# Designing a nanobody against an actinomycete phosphopantetheine-binding protein

The target, a phosphopantetheine-binding protein from Actinomycetes: MNAPPSTSEDRQLTVDALRRAVPGLVPEDLDDLADADPLRERLELDSLDFLAFAETLAATARVRIDETDYPDLATLGSCVAFLHRRRASTP

The starting nanobody, numbered sequentially along its chain: EVQLVESGGGLVQPGGSLRLSCAASGGTSSTRAMGWFRQAPGKEREFVAAILLSDGSTAYADSVKGRFTISADNSKNTAYLQMNSLKPEDTAVYYCAKTRGLRFRDWGQGTLVTVSS

This is the structural model for those sequences.
Amino acid sequence: MNAPPSTSEDRQLTVDALRRAVPGLVPEDLDDLADADPLRERLELDSLDFLAFAETLAATARVRIDETDYPDLATLGSCVAFLHRRRASTP
Amino acid sequence: EVQLVESGGGLVQPGGSLRLSCAASGGTSSTRAMGWFRQAPGKEREFVAAILLSDGSTAYADSVKGRFTISADNSKNTAYLQMNSLKPEDTAVYYCAKTRGLRFRDWGQGTLVTVSS
Repeated sequence: MNAPPSTSEDRQLTVDALRRAVPGLVPEDLDDLADADPLRERLELDSLDFLAFAETLAATARVRIDETDYPDLATLGSCVAFLHRRRASTP
Repeated sequence: EVQLVESGGGLVQPGGSLRLSCAASGGTSSTRAMGWFRQAPGKEREFVAAILLSDGSTAYADSVKGRFTISADNSKNTAYLQMNSLKPEDTAVYYCAKTRGLRFRDWGQGTLVTVSS
């Protein structure tokens, strides 16, 4: 019937949060992200950029993100896995 | 001192076309990408189109794909945005941008595009 939330939805939420929160990202860099690429280095995110990203992701994906979660948000792939766990565990 | 100068904005009816130009001057390093962003009243600035100057590859916002075309003339440090089939929701101030390092960091003053009957 209806498919459950997919990793492509979680990927889109992550990319959209980056685009909204971080000024000046080159879109081709977002299109070319490999799942294992470290986001901070690949996209030149400083600490304020990363904080804005995490807050935007939490708001748009409707999940709680604390500072202890930040290591789980290091790559596109880990962000997708994080969202899958947090959205699936919220009945 | 980097300067970006946009031109080509104006008032146009729905279904019409405009061509925006952006000339970059004053930088000392080669530019990796040029792009266009827009901001409608009361909304956040949003991405429109970008071109990588090394290979000409392009990216577009979904809302403009098929209607807008970005191009560049590297010899003039100039980017262009051809806007066809314009809709009222395209009304915005359009900003040209260029990269320093990996990110868009230099911005023009903007040119107003109004699409209205």

All structures and binding outcomes here are computed predictions, and none comes from an experiment.

## Trial 1

What affinity change is expected when L52I+F104G enters the parent sequence, meaning the best design so far?

A large predicted decrease. In the parent, CDR2 residue L52 rests against target E28, while F104 in CDR3 covers target G24 and V26 and shares a backbone hydrogen bond with G24. The variant has no reliable pose. Removing an aromatic ring and loosening the backbone is plausibly the greater insult, though the substitutions are not separated.

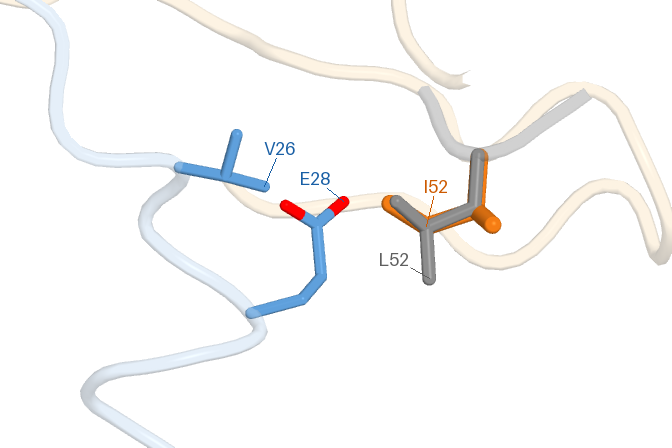
L52I laid onto the parent's pose near target V26 and E28, with the old side chain gray, the new one orange and target residues blue. The close-ups each come from a single predicted structure, whose polar contacts are dashed; the text goes by what most predictions agree on, which may be fewer bonds.

## Trial 2

Does I51K+T99I improve, impair or maintain binding?

It likely impairs binding severely, and the model cannot place the variant with confidence. I51 in CDR2 only grazes target E28, and T99 in CDR3 only grazes target V26. Such faint contacts do not explain the loss.

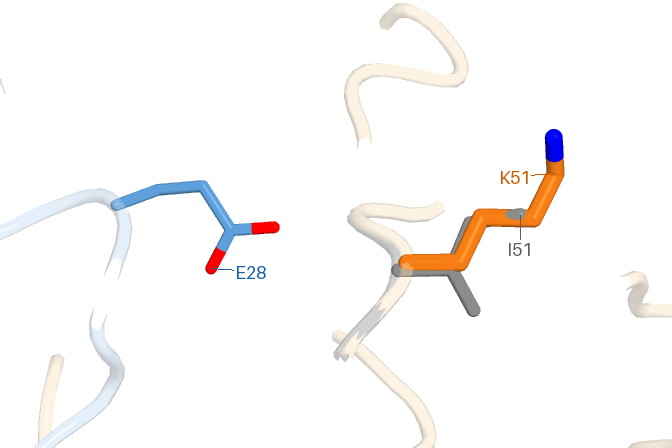
I51K laid onto the parent's pose beside target E28.

## Trial 3

With L52S+T99S+L102R+F104A in the binder, would the complex be more or less stable?

Much less stable, by prediction, with no dependable pose. The substitutions shrink the side chains lying against target E28, G24 and V26, and replace L102, the CDR3 leucine against target E44. Arginine could suit that acidic neighbor, but any benefit may be swamped by the loss of nonpolar surface.

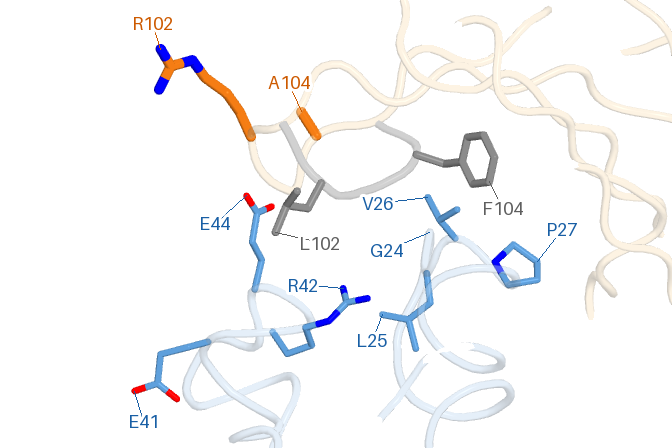
L102R and F104A laid onto the parent's pose near target G24 to P27, E41, R42 and E44.

## Trial 4

What is the expected affinity change for A50T+L102K?

A predicted increase, so this variant becomes the parent sequence. In CDR2, T50 keeps alanine's contact with target P27 and adds a hydrogen bond to target E28. K102 retains leucine's packing and backbone hydrogen bond with target E44, and also reaches the backbone of target E41. Binder A33 loses its packing against target V26.

Each new side chain appears to add a polar bond without giving up its old contact, and either or both could account for the gain.

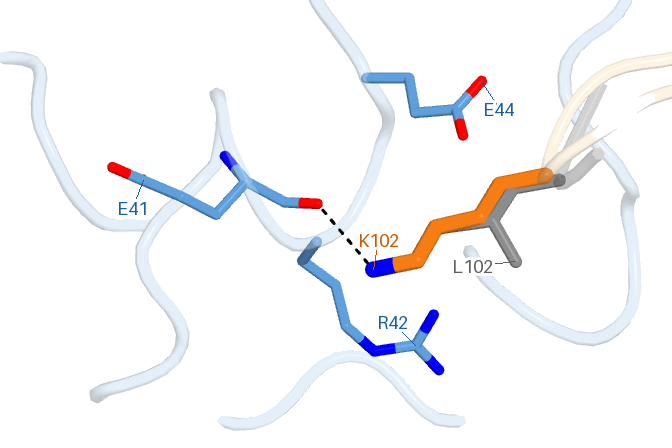
L102K with target E41, R42 and E44.

## Trial 5

Is R32S+S57E+T99N+R103E likely to help or hurt binding?

It is predicted to hurt greatly, leaving no trustworthy pose. In the parent, R32 of CDR1 forms a salt bridge with target D29. R103 of CDR3 forms another with target D49, hydrogen-bonds to the backbone of target P23 and E44, and lies against G24, L25 and E44. Trading both arginines away while adding two glutamates probably suits this acidic surface poorly.

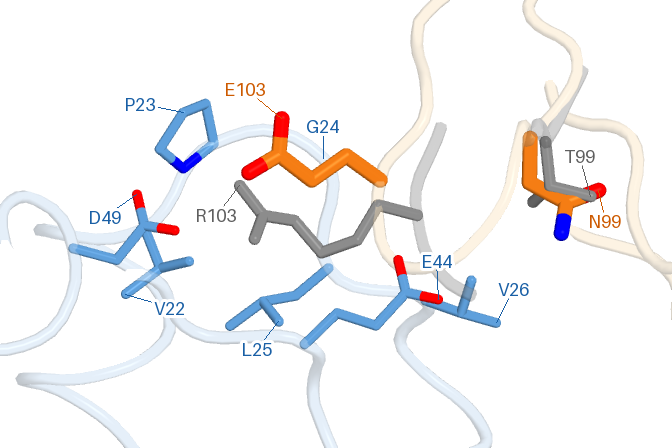
R103E and T99N laid onto the parent's pose near target V22 to V26, E44 and D49.

## Trial 6

How would A33P+T99N+R103K+F104Y affect the stability of the complex?

The model predicts a steep drop and finds no convincing pose. Lysine keeps the charge of R103 but lacks the broad guanidinium group that can serve several acceptors at once. Tyrosine adds a hydroxyl to the ring facing target G24 and V26. Either could matter, as could changing binder A33 and T99, both at the fringe of target V26.

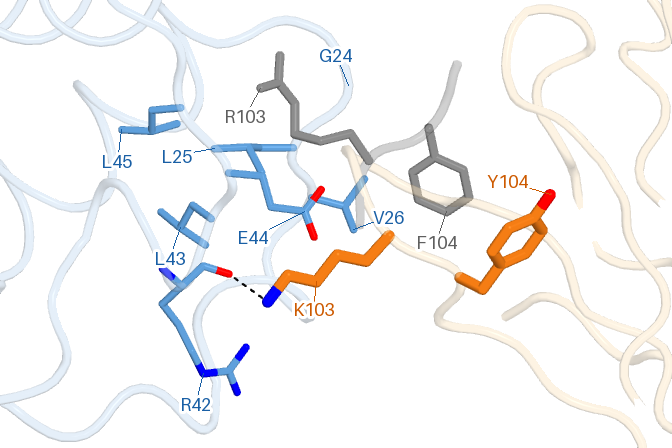
R103K and F104Y with target G24 to V26 and R42 to L45.

## Trial 7

Which way is affinity expected to move with T50R+I51V?

Sharply down, in the prediction. R50 gains a salt bridge with target E28 but gives up threonine's contact with target P27, and V51 makes no steady contact. Binder A59 loses both its backbone hydrogen bond and its packing with E28, although binder W107 now meets target G24. The long arginine may displace CDR2, costing more than the salt bridge returns.

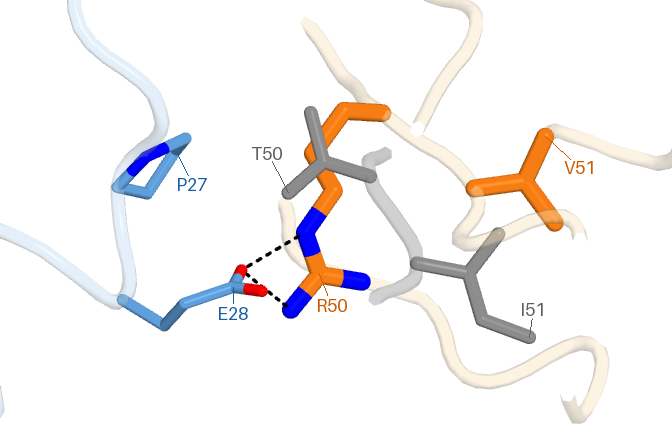
T50R and I51V with target P27 and E28.

## Trial 8

Would T50A+K102S improve, impair or maintain binding?

It likely impairs binding by a wide margin. A50 still touches target P27 but cannot hydrogen-bond to target E28. S102 contacts and hydrogen-bonds to target E44 but no longer reaches E41. Binder R103 also trades its bond to the backbone of target P23 for one to L43. A short residue at 102 may hold CDR3 less well.

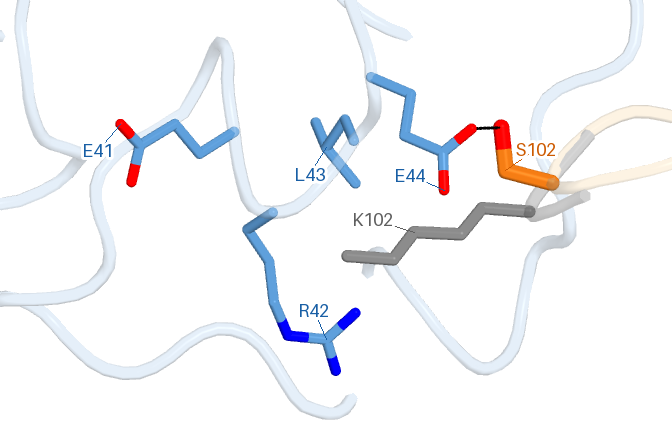
K102S with target E41 to E44.

## Trial 9

If T50I+T99I went into the binder, would the complex gain or lose stability?

It is predicted to lose a great deal, and the pose becomes uncertain. Isoleucine branches like threonine but is larger and has no hydroxyl to offer target E28. That is one possible cause, but T99I, near target V26, also appears in the poor variant of trial 2.

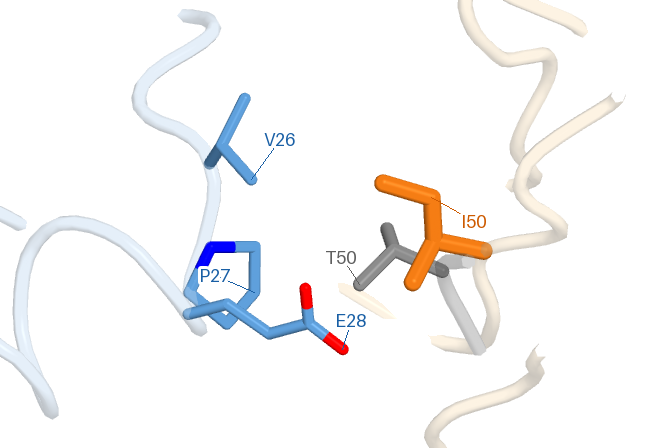
T50I with target V26, P27 and E28.

## Trial 10

What affinity change is expected for I51R+L52I+S57E+T58S?

A predicted increase, and all four CDR2 substitutions pass into the parent sequence. R51 makes a backbone hydrogen bond to target E28, which I51 only brushed. I52 packs against E28 as leucine did, E57 now packs there too despite the like charge of nearby target D32, and S58 stays marginal.

A closer fit around E28 may be the reason, though no single substitution can take the credit. Because I52 and R51 are tolerated here, suspicion in trials 1 and 2 shifts toward F104G and T99I.

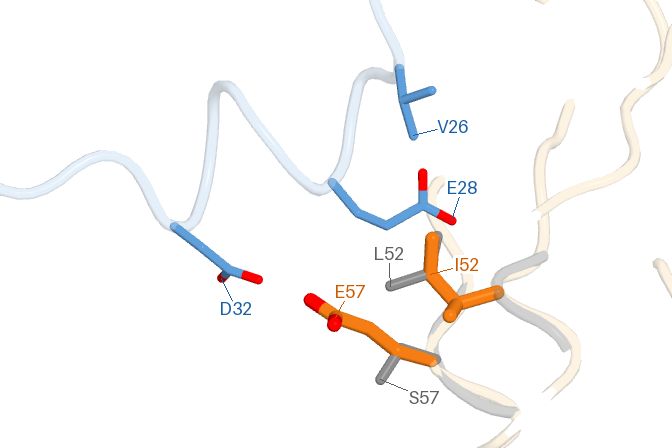
L52I and S57E with target V26, E28 and D32.

## Trial 11

Does T50A+E57S+S58T+K102S strengthen or weaken binding?

It likely weakens binding greatly. Target E28 loses the hydrogen bond from binder position 50 and the packing from 57. S102 hydrogen-bonds to target E44 but neither packs against it nor reaches E41. Binder R103 again switches from target P23 to L43, and binder R105 loses its salt bridge with E44. A new contact between binder A59 and target P27 apparently cannot offset weakening both loops.

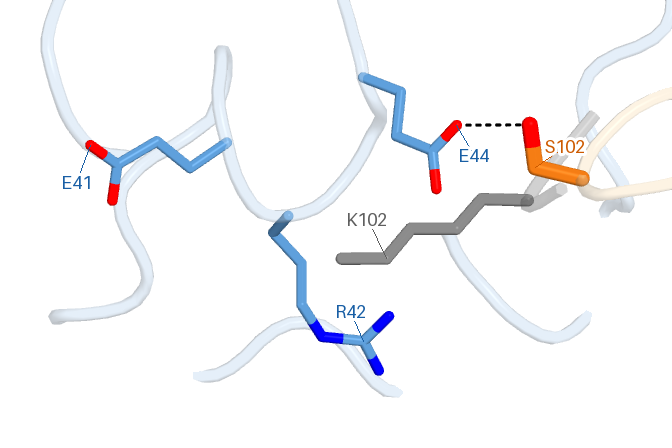
K102S with target E41, R42 and E44.

## Trial 12

Would E57S+K102L make the complex more or less stable?

Less stable, the model predicts. S57 removes the like charge near target D32 but hardly contacts target E28. L102 keeps the packing and backbone bond with target E44 and loses the bond to E41. The decline is milder than in the K102S variants, which suggests that length helps at 102, although the accompanying substitutions differ.

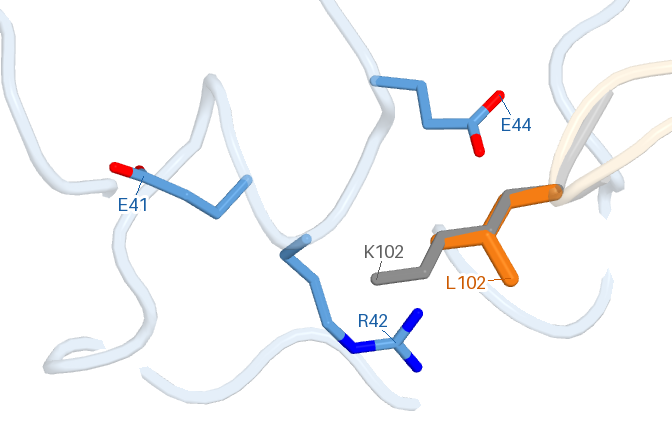
K102L with target E41, R42 and E44.

## Trial 13

How is affinity expected to respond to T50S+I52H+A59G+F104L?

With a large predicted fall and no settled pose. Three substitutions remodel the CDR2 surface around target P27 and E28, two of them by trimming side chains. Leucine at 104 stays hydrophobic but lacks the flat ring that covered target G24 and V26. The damage could come from either loop.

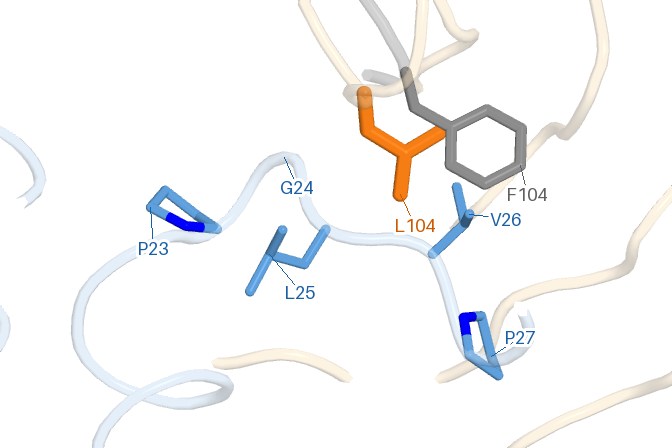
F104L with target P23 to P27.

## Trial 14

Is T50A+I52V likely to improve, impair or maintain binding?

It likely impairs binding. V52 still packs against target E28, A50 still meets target P27, and binder A59 gains a contact with P27. The evident loss is the hydrogen bond from T50 to E28. This points to a useful hydroxyl, though the smaller valine may contribute to the decline.

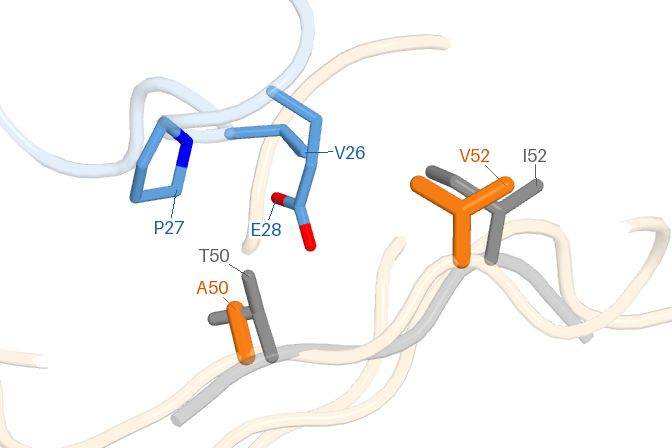
T50A and I52V with target V26, P27 and E28.

## Trial 15

What would S58K+T99H do to the stability of the complex?

It is predicted to lower it greatly, with no credible pose. S58 and T99 make only glancing contact with target E28 and V26 respectively, so lost contacts offer little explanation. Every variant that replaces T99 behaves this way, whether with isoleucine, serine, asparagine or histidine. Threonine may support the shape of CDR3, but it is never changed alone.

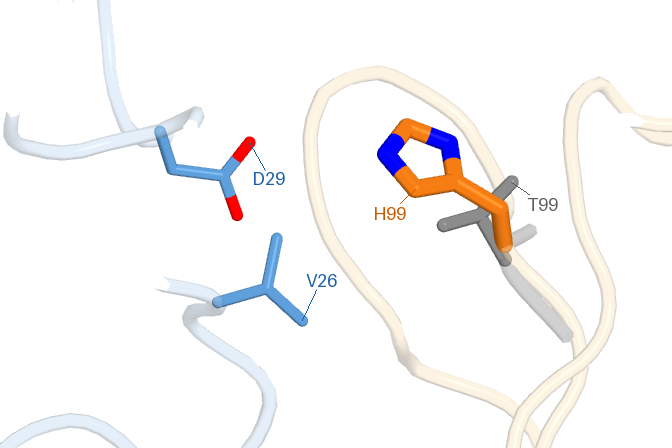
T99H with target V26 and D29.

## Trial 16

What is the expected affinity change for T50D+G101Y?

A large predicted decrease, and the model cannot settle on a pose. Aspartate puts a negative charge where T50 hydrogen-bonded to target E28, which probably repels. Tyrosine replaces a CDR3 glycine at the edge of target E44 and may crowd or strain the loop.

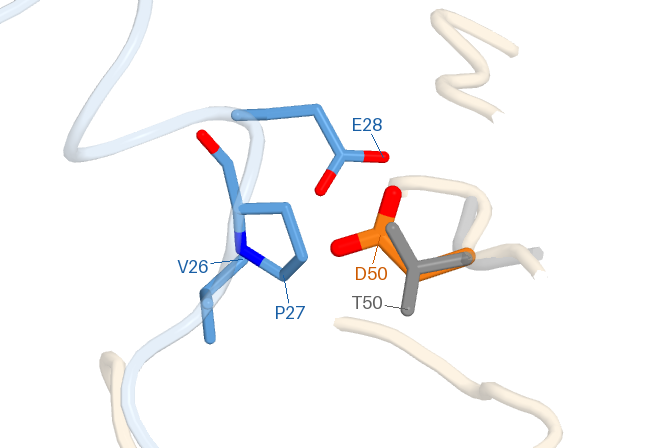
T50D laid onto the parent's pose near target V26, P27 and E28.

## Trial 17

Does R32L+S58G+T99I+R105F help or hinder binding?

It likely hinders binding severely, and no reliable pose emerges. Leucine and phenylalanine cannot replace the salt bridges from binder R32 to target D29 and from binder R105 to target E44. Losing both is a plausible cause, confounded by the substitutions at 58 and 99.

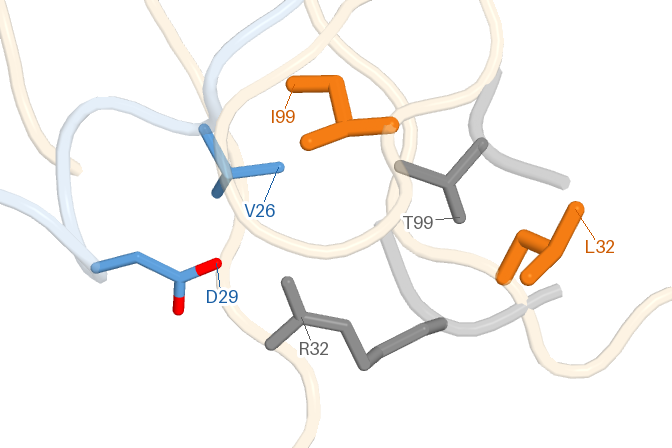
R32L and T99I laid onto the parent's pose near target V26 and D29.

## Trial 18

With R51G+R103F in the binder, would the complex be more or less stable?

Far less stable, by prediction, with the pose in doubt. Phenylalanine has bulk but cannot reproduce the salt bridge from R103 to target D49 or its hydrogen bonds to the backbone of target P23 and E44. Glycine at 51 could in principle keep the backbone bond to target E28, but may loosen CDR2.

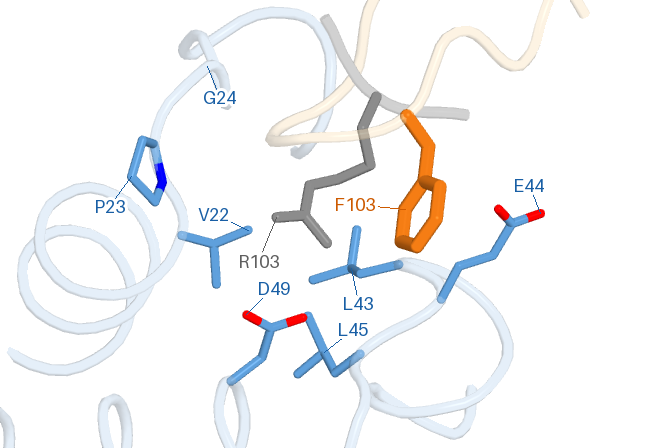
R103F with target V22 to G24, L43 to L45 and D49.

## What the predictions favor

The best design is the variant from trial 10, which carries A50T+I51R+L52I+S57E+T58S+L102K. It has a confidently modelled interface and is predicted to bind far better than the starting nanobody.

Its sequence: EVQLVESGGGLVQPGGSLRLSCAASGGTSSTRAMGWFRQAPGKEREFVATRILSDGESAYADSVKGRFTISADNSKNTAYLQMNSLKPEDTAVYYCAKTRGKRFRDWGQGTLVTVSS

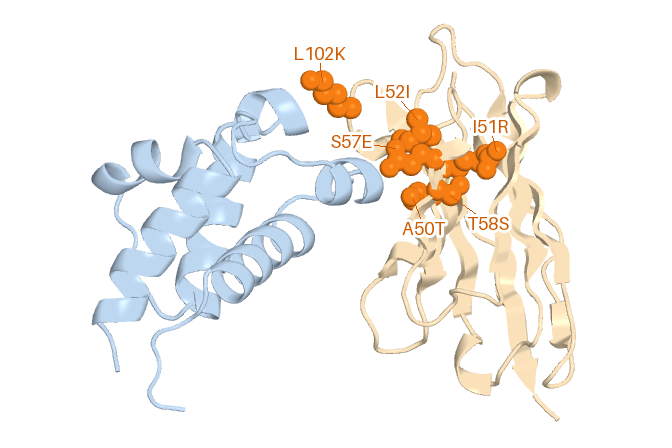
The whole final complex, with the target pale blue, the binder pale orange and side chains that differ from the start as orange spheres.

The predictions favor a binder that covers the target's G24 to P27 stretch and offers hydrogen bonds and positive charge to the acidic residues around it. Since substitutions always come in groups, the preferences at individual positions are inferences.

Around target P27 and E28, close fit appears to matter most. Binder position 50 favors threonine, which is compact enough to sit against P27, as framework F47 does, while hydrogen-bonding to E28. Binder R51 and A59 hold E28 through backbone hydrogen bonds, and I52, E57 and A59 pack against it.

In CDR3, the favored residues are a long, positive K102 that reaches target E41, an R103 that links target D49 with the backbone of P23 and E44, and an aromatic F104 over target G24 and V26. Binder R32 and R105 supply salt bridges to target D29 and E44.

The predictions argue against removing the arginines at binder positions 32, 103 and 105, replacing F104 even with tyrosine, shortening 102 to serine, or putting a bulky or charged residue at 50. They also favor leaving binder T99 in place, however little it touches the target.